Mutating an antibody Fv against a DUF1858 domain-containing protein

The target was a bacterial DUF1858 domain-containing protein: MKYTKETLIGEVLDNDGSLGKYFMDMGMHCLGCPAARGESIEEACQVHGVSCDDLLEKLNANTK

The starting Fv, with heavy (H:) and light (L:) chains each numbered sequentially: VH: EVQLVESGGGLVQPGGSLRLSCATSGYNPGIKYIHWVRQAPGKGLEWVASIHLVPGETNYNQRFKGRFTISLDKSKRTAYLQMNSLRAEDTAVYYCASELKMTFEYWGQGTLVTVSS VL: DIQMTQSPSSLSASVGDRVTITCRASQSLDMFDLNFLHWYQQKPGKAPKVLISYADELQSGVPSRFSGSGSGTDFTLTISSLQPEDFATYYCQHIGDGLVTFGQGTKVEIK

Predicted starting complex, target first:
Amino acid sequence: MKYTKETLIGEVLDNDGSLGKYFMDMGMHCLGCPAARGESIEEACQVHGVSCDDLLEKLNANTK
Amino acid sequence: EVQLVESGGGLVQPGGSLRLSCATSGYNPGIKYIHWVRQAPGKGLEWVASIHLVPGETNYNQRFKGRFTISLDKSKRTAYLQMNSLRAEDTAVYYCASELKMTFEYWGQGTLVTVSS
Amino acid sequence: DIQMTQSPSSLSASVGDRVTITCRASQSLDMFDLNFLHWYQQKPGKAPKVLISYADELQSGVPSRFSGSGSGTDFTLTISSLQPEDFATYYCQHIGDGLVTFGQGTKVEIK
């Protein structure tokens, strides 16, 4: 599966839960809550001040 | 390269107030939170509060809510812990720490707060 | 609120001994195939240092005699062959829902 800026965090985690650590490492302390699951990758990167391109590269390189 | 330095500790009477400072230097883009953690003499670590460096969201240990306030001055790269209504049991070394990848990677040296008559 | 209890509160052991410290959480720390439990070492007069993240991931520069295991509510830190420099207090820690909890600590003394 190829993730994009518009992919929701919930969709990523439902596809491959092991990717949760990349979101937690950028400062997301609650990935299981409805608000976090409904965030796009782009929204989360903006909130946490992280390069979205860098995060997407990591997610797509390590996904099942 | 990332360094944190606490200051503002000292002797204060019960009921008093004190503001601690955590000056940060160096840059790591993965650091998103500053935390305060305290340790009473001969006792364990106790988390006090945190602040997110981007939106400024704060979280508190419920034991200290209403008495302690964490804040951030981004222009001075300094976090603060305002402590009010101090009690003898608040005597501790107070550390600030930076969170990197869900762990507290960088710590200051600590500043001692003594609450005594 | 999550509570974490370490056992034992203190222990004394000889150089070369295998040492095991446990941490029990009041609720499961397992989420997304990860356990949100970290181990710290604190030597006297020093700030704590992280040893293990996510229950079993050894931090860079930490000797391989340290290992972590467990899942859910029960976690273990193991020192396979205790060394004199391992005299310290060890803490488990959880971060979740914006809150941080430390266990009460386990003091390890070397005979």
């Amino acid at each position: 599966m190829k993730y994009t800026k518009e992919t929701l965090i919930g969709e990523v985690l439902d596809n491959d839960g092991s990717l949760g650590k990349y979101f937690m490492d950028m400062g997301m302390h609650c990935l299981g809550c409805p608000a976090a699951r409904g965030e796009s990758i782009e929204e989360a990167c903006q909130v946490h001040g992280v390069s979205c391109d860098d995060l997407l590269e990591k997610l797509n390189a390590n996904t099942k | 390269e990332v360094q944190l330095v606490e200051s503002g500790g000292g002797l204060v009477q019960p009921g008093g107030s004190l503001r601690l400072s955590c000056a940060t230097s160096g840059y790591n883009p993965g650091i998103k939170y500053i935390h305060w953690v305290r340790q009473a003499p001969g006792k364990g670590l106790e988390w006090v509060a945190s602040i997110h460096l981007v939106p400024g969201e704060t979280n508190y240990n419920q034991r200290f809510k209403g008495r302690f306030t964490i804040s951030l001055d981004k222009s001075k790269r300094t976090a603060y812990l305002q402590m009010n209504s101090l009690r003898a049991e608040d005597t501790a070394v107070y550390y600030c720490a930076s969170e990197l990848k869900m762990t507290f990677e960088y710590w200051g040296q600590g500043t001692l707060v003594t609450v005594s008559s | 609120d999550i509570q974490m209890t370490q056992s034992p509160s203190s222990l004394s052991a000889s150089v070369g001994d295998r040492v095991t410290i446990t941490c029990r959480a009041s609720q499961s720390l397992d989420m997304f195939d990860l356990n949100f439990l970290h181990w710290y070492q604190q030597k006297p007069g020093k700030a704590p240092k992280v040893l293990i993240s996510y229950a079993d991931e050894l931090q860079s520069g930490v000797p391989s005699r340290f290992s972590g295991s467990g899942s859910g509510t029960d976690f273990t830190l193991t020192i396979s062959s205790l060394q004199p420099e391992d005299f310290a207090t060890y803490y488990c820690q959880h971060i979740g829902d914006g809150l941080v909890t430390f266990g009460q600590g386990t003091k390890v003394e070397i005979k």

All structures and binding outcomes here were predicted by a computational model, and none was measured.

The first step, H:Tyr33Leu/H:Glu99Asp/H:Met102Arg, was predicted to be damaging. In the starting design, H:Tyr33 in CDR-H1 hydrogen-bonded to the backbone of target Gly27 and lay against target His29. In CDR-H3, H:Glu99 hydrogen-bonded to that histidine, and H:Met102 touched both it and target Met24. The variant could not be placed reliably, so no single mutation could be blamed.

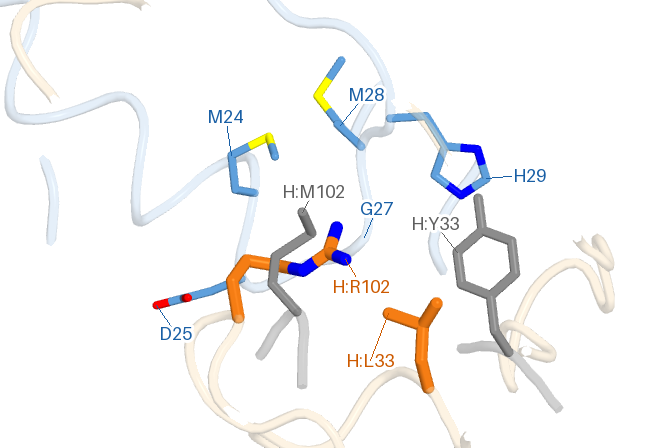
H:Met102Arg and H:Tyr33Leu near target Met24, Gly27 and His29, with old side chains gray, new ones orange and target residues blue. The close-ups each come from a single predicted structure, whose polar contacts are dashed; the text follows the consensus of the predictions, so the two can differ.

H:Met102Lys/L:Phe32Tyr/L:Ile95Leu scored below the starting design. L:Phe32 in CDR-L1 had rested on target Leu13 and Leu31, and L:Ile95 in CDR-L3 on target His29. Putting a charge where methionine had packed may have been costly, but there was no dependable pose to check this against.

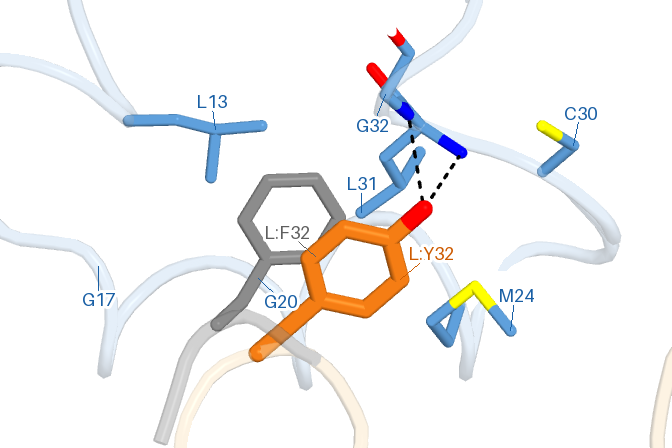
L:Phe32Tyr with target Leu13, Gly17 and Leu31.

L:Phe32Leu/L:Leu34Ile/L:Gly96Leu was predicted to be neutral and was not kept. L:Leu32 still reached target Leu13 but lost Leu31, which L:Met31 picked up. L:Ile34 touched target Met24 instead of Lys21, while L:Leu96, like the glycine, only grazed target His29. Hydrophobic contact seemed to be redistributed with little net effect.

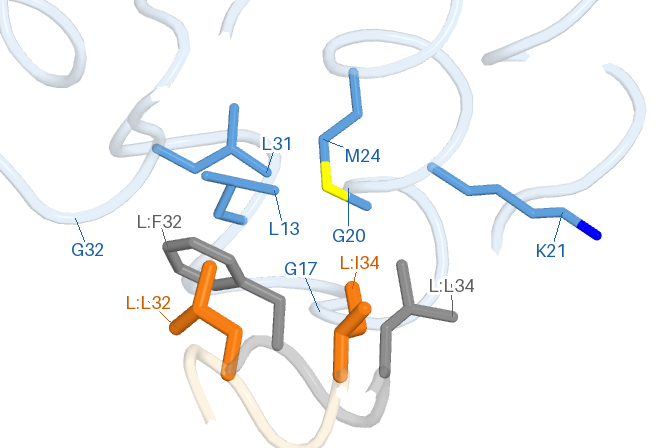
L:Phe32Leu and L:Leu34Ile beside target Leu13, Lys21, Met24 and Leu31.

The prediction for H:Gly30Pro/L:Phe32Tyr/L:Asp97Leu was deleterious. H:Gly30 had only brushed target Asp25, whereas L:Asp97 had shared a main-chain hydrogen bond with target His29. Proline restricts a backbone that glycine leaves flexible, but the variant's placement was too uncertain to suggest a cause.

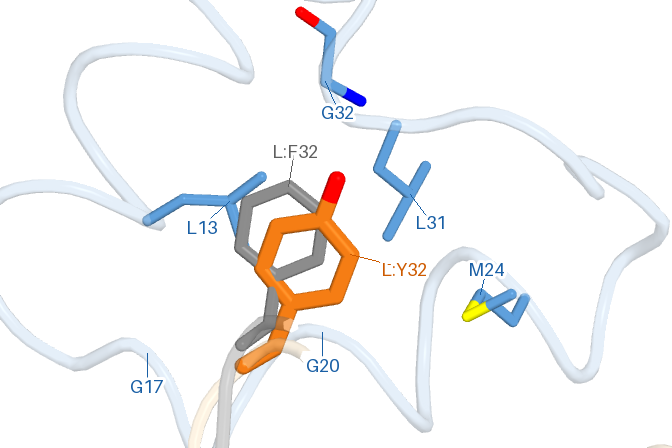
L:Phe32Tyr alongside target Leu13, Met24 and Leu31.

H:Glu99Lys alone scored below the starting design. Glutamate can accept a hydrogen bond from target His29, which a charged lysine cannot. No trustworthy pose emerged, but the result suggested that this site suited an acidic side chain better than a basic one.

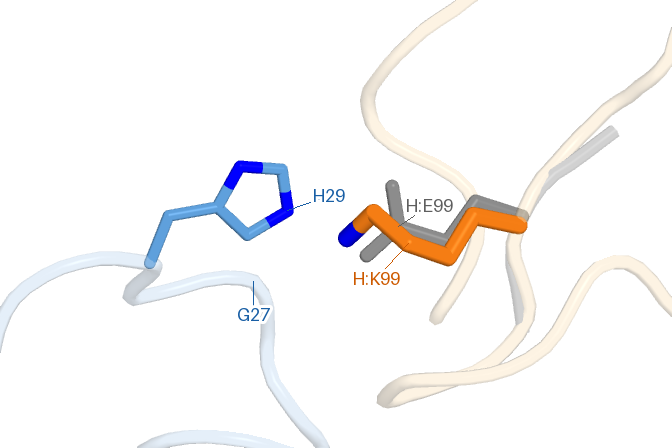
H:Glu99Lys, overlaid on the earlier design's pose, with target Gly27 and His29.

L:Tyr54Asn in CDR-L2 was predicted to be tolerated, with no gain, so the starting design stayed. The tyrosine had hydrogen-bonded to target Asp25, and the shorter asparagine made no consistent contact. Either that bond was worth little, or new packing of L:Leu34 against target Met24 made up for it.

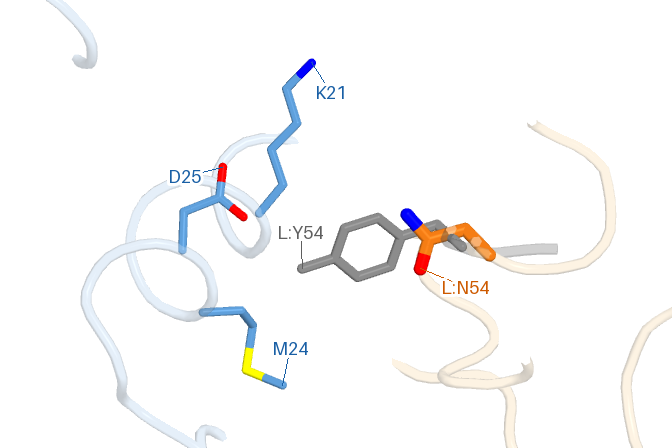
L:Tyr54Asn with target Lys21, Met24 and Asp25.

H:Met102Ser/L:Asp33Glu/L:Gly98Asn was predicted to be beneficial and became the best design so far. H:Ser102 traded methionine's packing for hydrogen bonds to the backbone of target Met24 and Asp25 and to the Asp25 side chain. L:Asn98 formed a main-chain hydrogen bond with target His29, which glycine had hardly reached. L:Glu33 came close to target Asp16, a like charge, whereas the aspartate had skimmed target Gly17 and Ser18. Elsewhere, L:Phe32 gained a backbone bond to target Ser18, and L:Leu34 and L:Tyr54 settled against target Gly20 and Lys21, respectively. The added contacts plausibly outweighed any repulsion, though the credit could not be divided among the mutations.

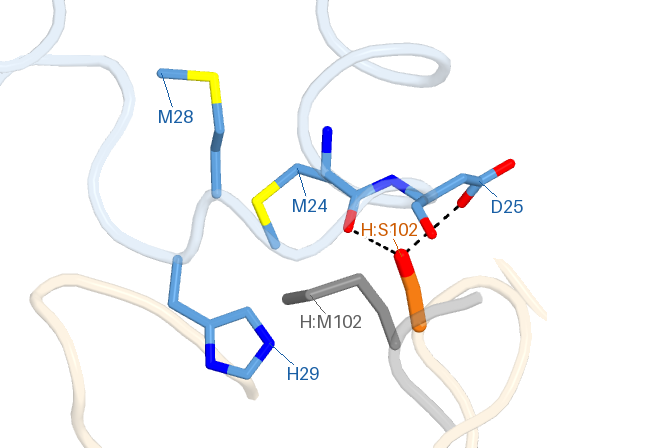
H:Met102Ser with target Met24, Asp25 and His29.

H:Tyr33Arg scored far below the best design so far. The tyrosine had combined a hydrogen bond to the target Gly27 backbone with packing against Gly27 and His29. Arginine can donate hydrogen bonds too, but it is charged and flexible, and this variant had no well-defined pose. The rigid aromatic ring probably mattered.

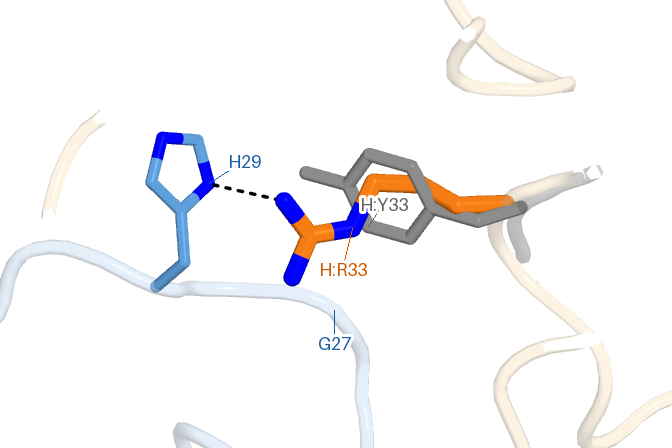
H:Tyr33Arg beside target Gly27 and His29.

H:His52Ser/H:Ser102Arg/L:Phe32Met was predicted to be severely damaging. It removed the CDR-H2 histidine that touched and hydrogen-bonded to target His48, the serine bonded to target Met24 and Asp25, and the ring covering target Leu13, Gly17 and Leu31. The new contacts could not be resolved. As before, a long basic residue at H:102 accompanied a decline, though never as the sole mutation.

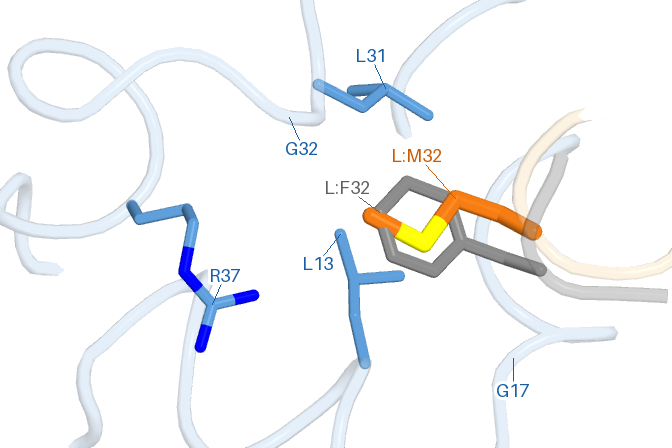
L:Phe32Met with target Leu13, Gly17 and Leu31.

L:Phe36Leu in CDR-L1 was predicted to be strongly advantageous and was carried forward. Phenylalanine had contacted target Met24 and Leu31, and leucine kept only Met24. The bonds from H:Ser102 to the target Asp25 side chain and from L:Phe32 to target Ser18 also disappeared, as did packing of L:Ile95 against target Met24. These losses did not explain the gain, although a smaller side chain might have relieved crowding.

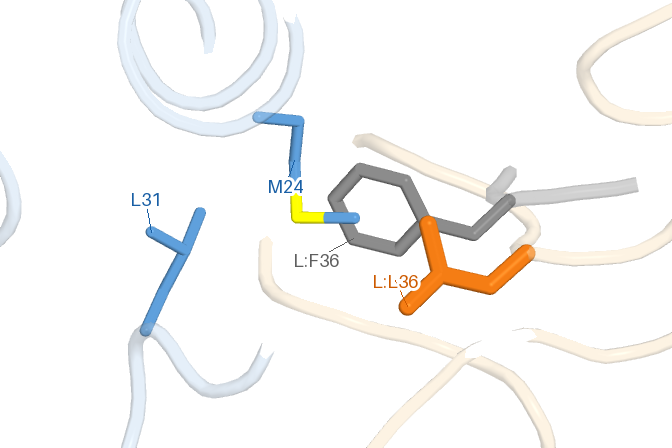
L:Phe36Leu next to target Met24 and Leu31.

H:Gly30Ala/H:Lys101Arg/L:Leu36His scored far below that new design. H:Ala30 had no lasting target contact, H:Arg101 lay against target Asp25 as lysine had, and L:His36 still met target Met24. H:Ser102 regained its bond to target Asp25, but L:Met31 lost target Leu31 and L:Leu34 lost target Gly20. A polar imidazole against methionine was a plausible culprit, though it was not tested alone.

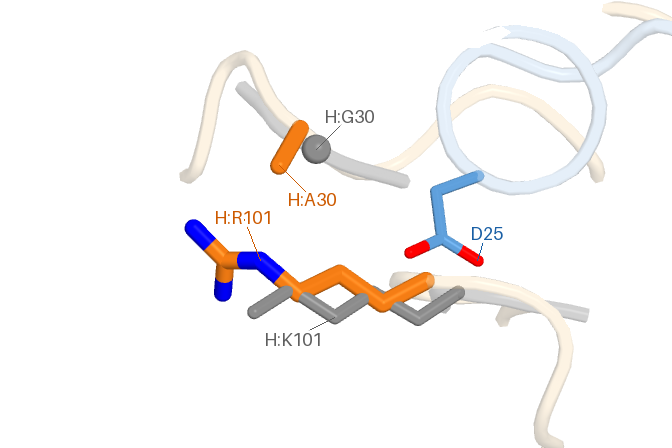
H:Lys101Arg and H:Gly30Ala with target Asp25.

For H:Lys32Met/H:Pro55Trp/L:Ile95Trp, the prediction was strongly deleterious. H:Lys32 in CDR-H1 had hydrogen-bonded to the backbone of target His48 and Gly49, while methionine, lacking a side-chain donor, leaned on target Met26 and Gly27. H:Trp55 packed against target Val47, which proline had scarcely reached, and L:Trp95 added a hydrogen bond to the existing packing with target His29. Losing the lysine's bonds, or accommodating the bulky tryptophans, may have cost more than the new contacts returned.

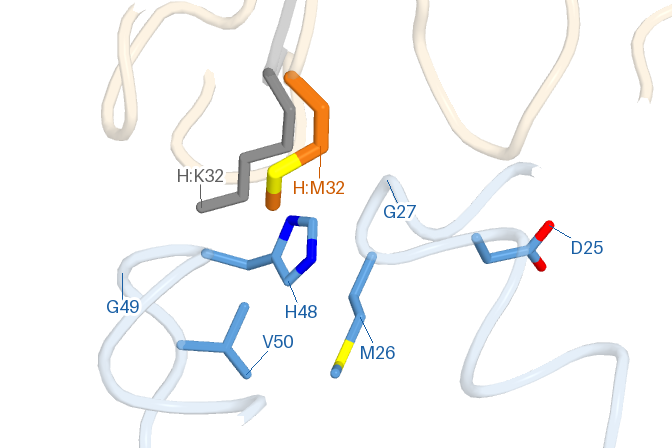
H:Lys32Met among target Met26, Gly27, His48 and Gly49.

L:Phe32Tyr on its own scored above the best design so far and was kept. The ring retained target Leu13, Gly17 and Leu31, and the tyrosine added a hydrogen bond to target Arg37, the likely source of the gain. The same mutation had been part of two losing combinations, where its companions or the earlier background may have masked its value.

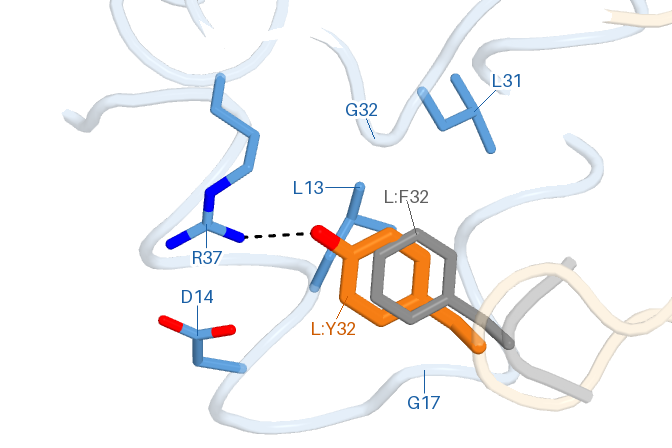
L:Phe32Tyr with target Leu13, Gly17, Leu31 and Arg37.

L:Met31Phe/L:Tyr32His/L:Asp97Asn was predicted to be beneficial and was adopted. L:Phe31 covered target Leu13 as well as the Leu31 that methionine had touched. L:His32 kept only target Gly17, giving up both leucines and the Arg37 bond, so the hydrophobic role apparently moved one position along CDR-L1. L:Asn97 preserved the main-chain bond to target His29 and added packing against Cys30. Nearby, L:Ile95 returned to target Met24 and L:Asn98 again bonded to the His29 backbone, while L:Glu33 lost a salt bridge with target Lys64. The benefit could be assigned only to the combination.

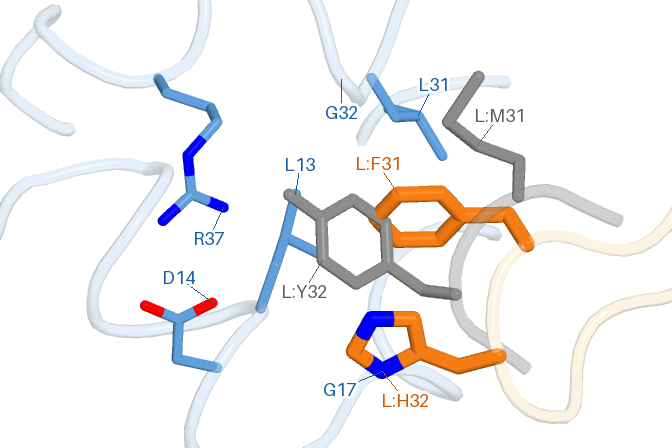
L:Tyr32His and L:Met31Phe with target Leu13, Gly17, Leu31 and Arg37.

H:Tyr33Val was predicted to be highly damaging. The short valine lost the hydrogen bond to target Gly27 and made only glancing contact with Gly27 and His29. H:Lys32 and H:His52 also lost their bonds to target His48, and new packing elsewhere, such as H:Lys32 against target Met26, did not compensate. The tyrosine may therefore have helped position its neighbors too.

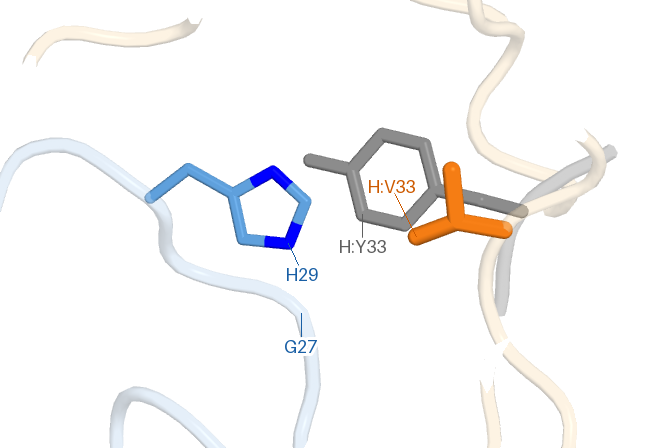
H:Tyr33Val with target Gly27 and His29.

The best design overall scored far above the start and had a confidently modelled interface. It carried H:Met102Ser/L:Met31Phe/L:Phe32His/L:Asp33Glu/L:Phe36Leu/L:Asp97Asn/L:Gly98Asn.

Its sequence was: VH: EVQLVESGGGLVQPGGSLRLSCATSGYNPGIKYIHWVRQAPGKGLEWVASIHLVPGETNYNQRFKGRFTISLDKSKRTAYLQMNSLRAEDTAVYYCASELKSTFEYWGQGTLVTVSS VL: DIQMTQSPSSLSASVGDRVTITCRASQSLDFHELNLLHWYQQKPGKAPKVLISYADELQSGVPSRFSGSGSGTDFTLTISSLQPEDFATYYCQHIGNNLVTFGQGTKVEIK

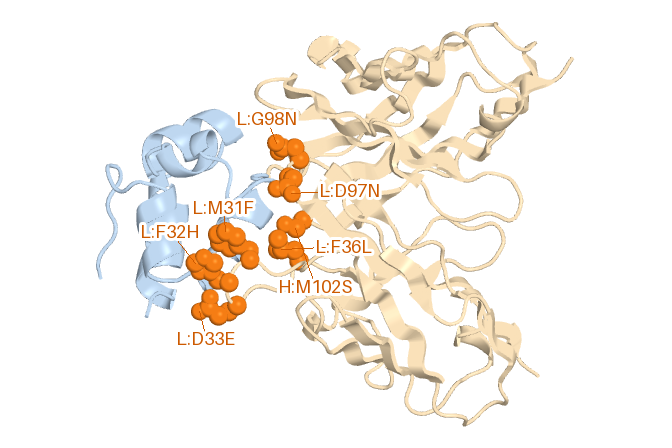
The whole final complex, with the target pale blue, the binder pale orange and side chains that differ from the start as orange spheres.

On the heavy chain, the predictions favored well-placed hydrogen bonds. The clearest cases were H:Tyr33 against target Gly27 and His29, and acidic H:Glu99 at His29. H:Lys32 and H:His52 around target His48, and a small polar H:Ser102 at target Met24 and Asp25, also looked worth keeping, although that evidence came from combined mutations.

On the light chain, they favored leucine over phenylalanine at L:36 against target Met24, and hydrophobic cover for target Leu13 and Leu31 from L:31 or L:32. The best design also held target His29 through CDR-L3 main-chain bonds, while L:Tyr54 appeared replaceable in the starting design. The predictions argued against arginine or valine at H:33 and lysine at H:99 and, less certainly, against long basic residues at H:102, histidine at L:36 and adding bulk while giving up the backbone bonds of H:Lys32.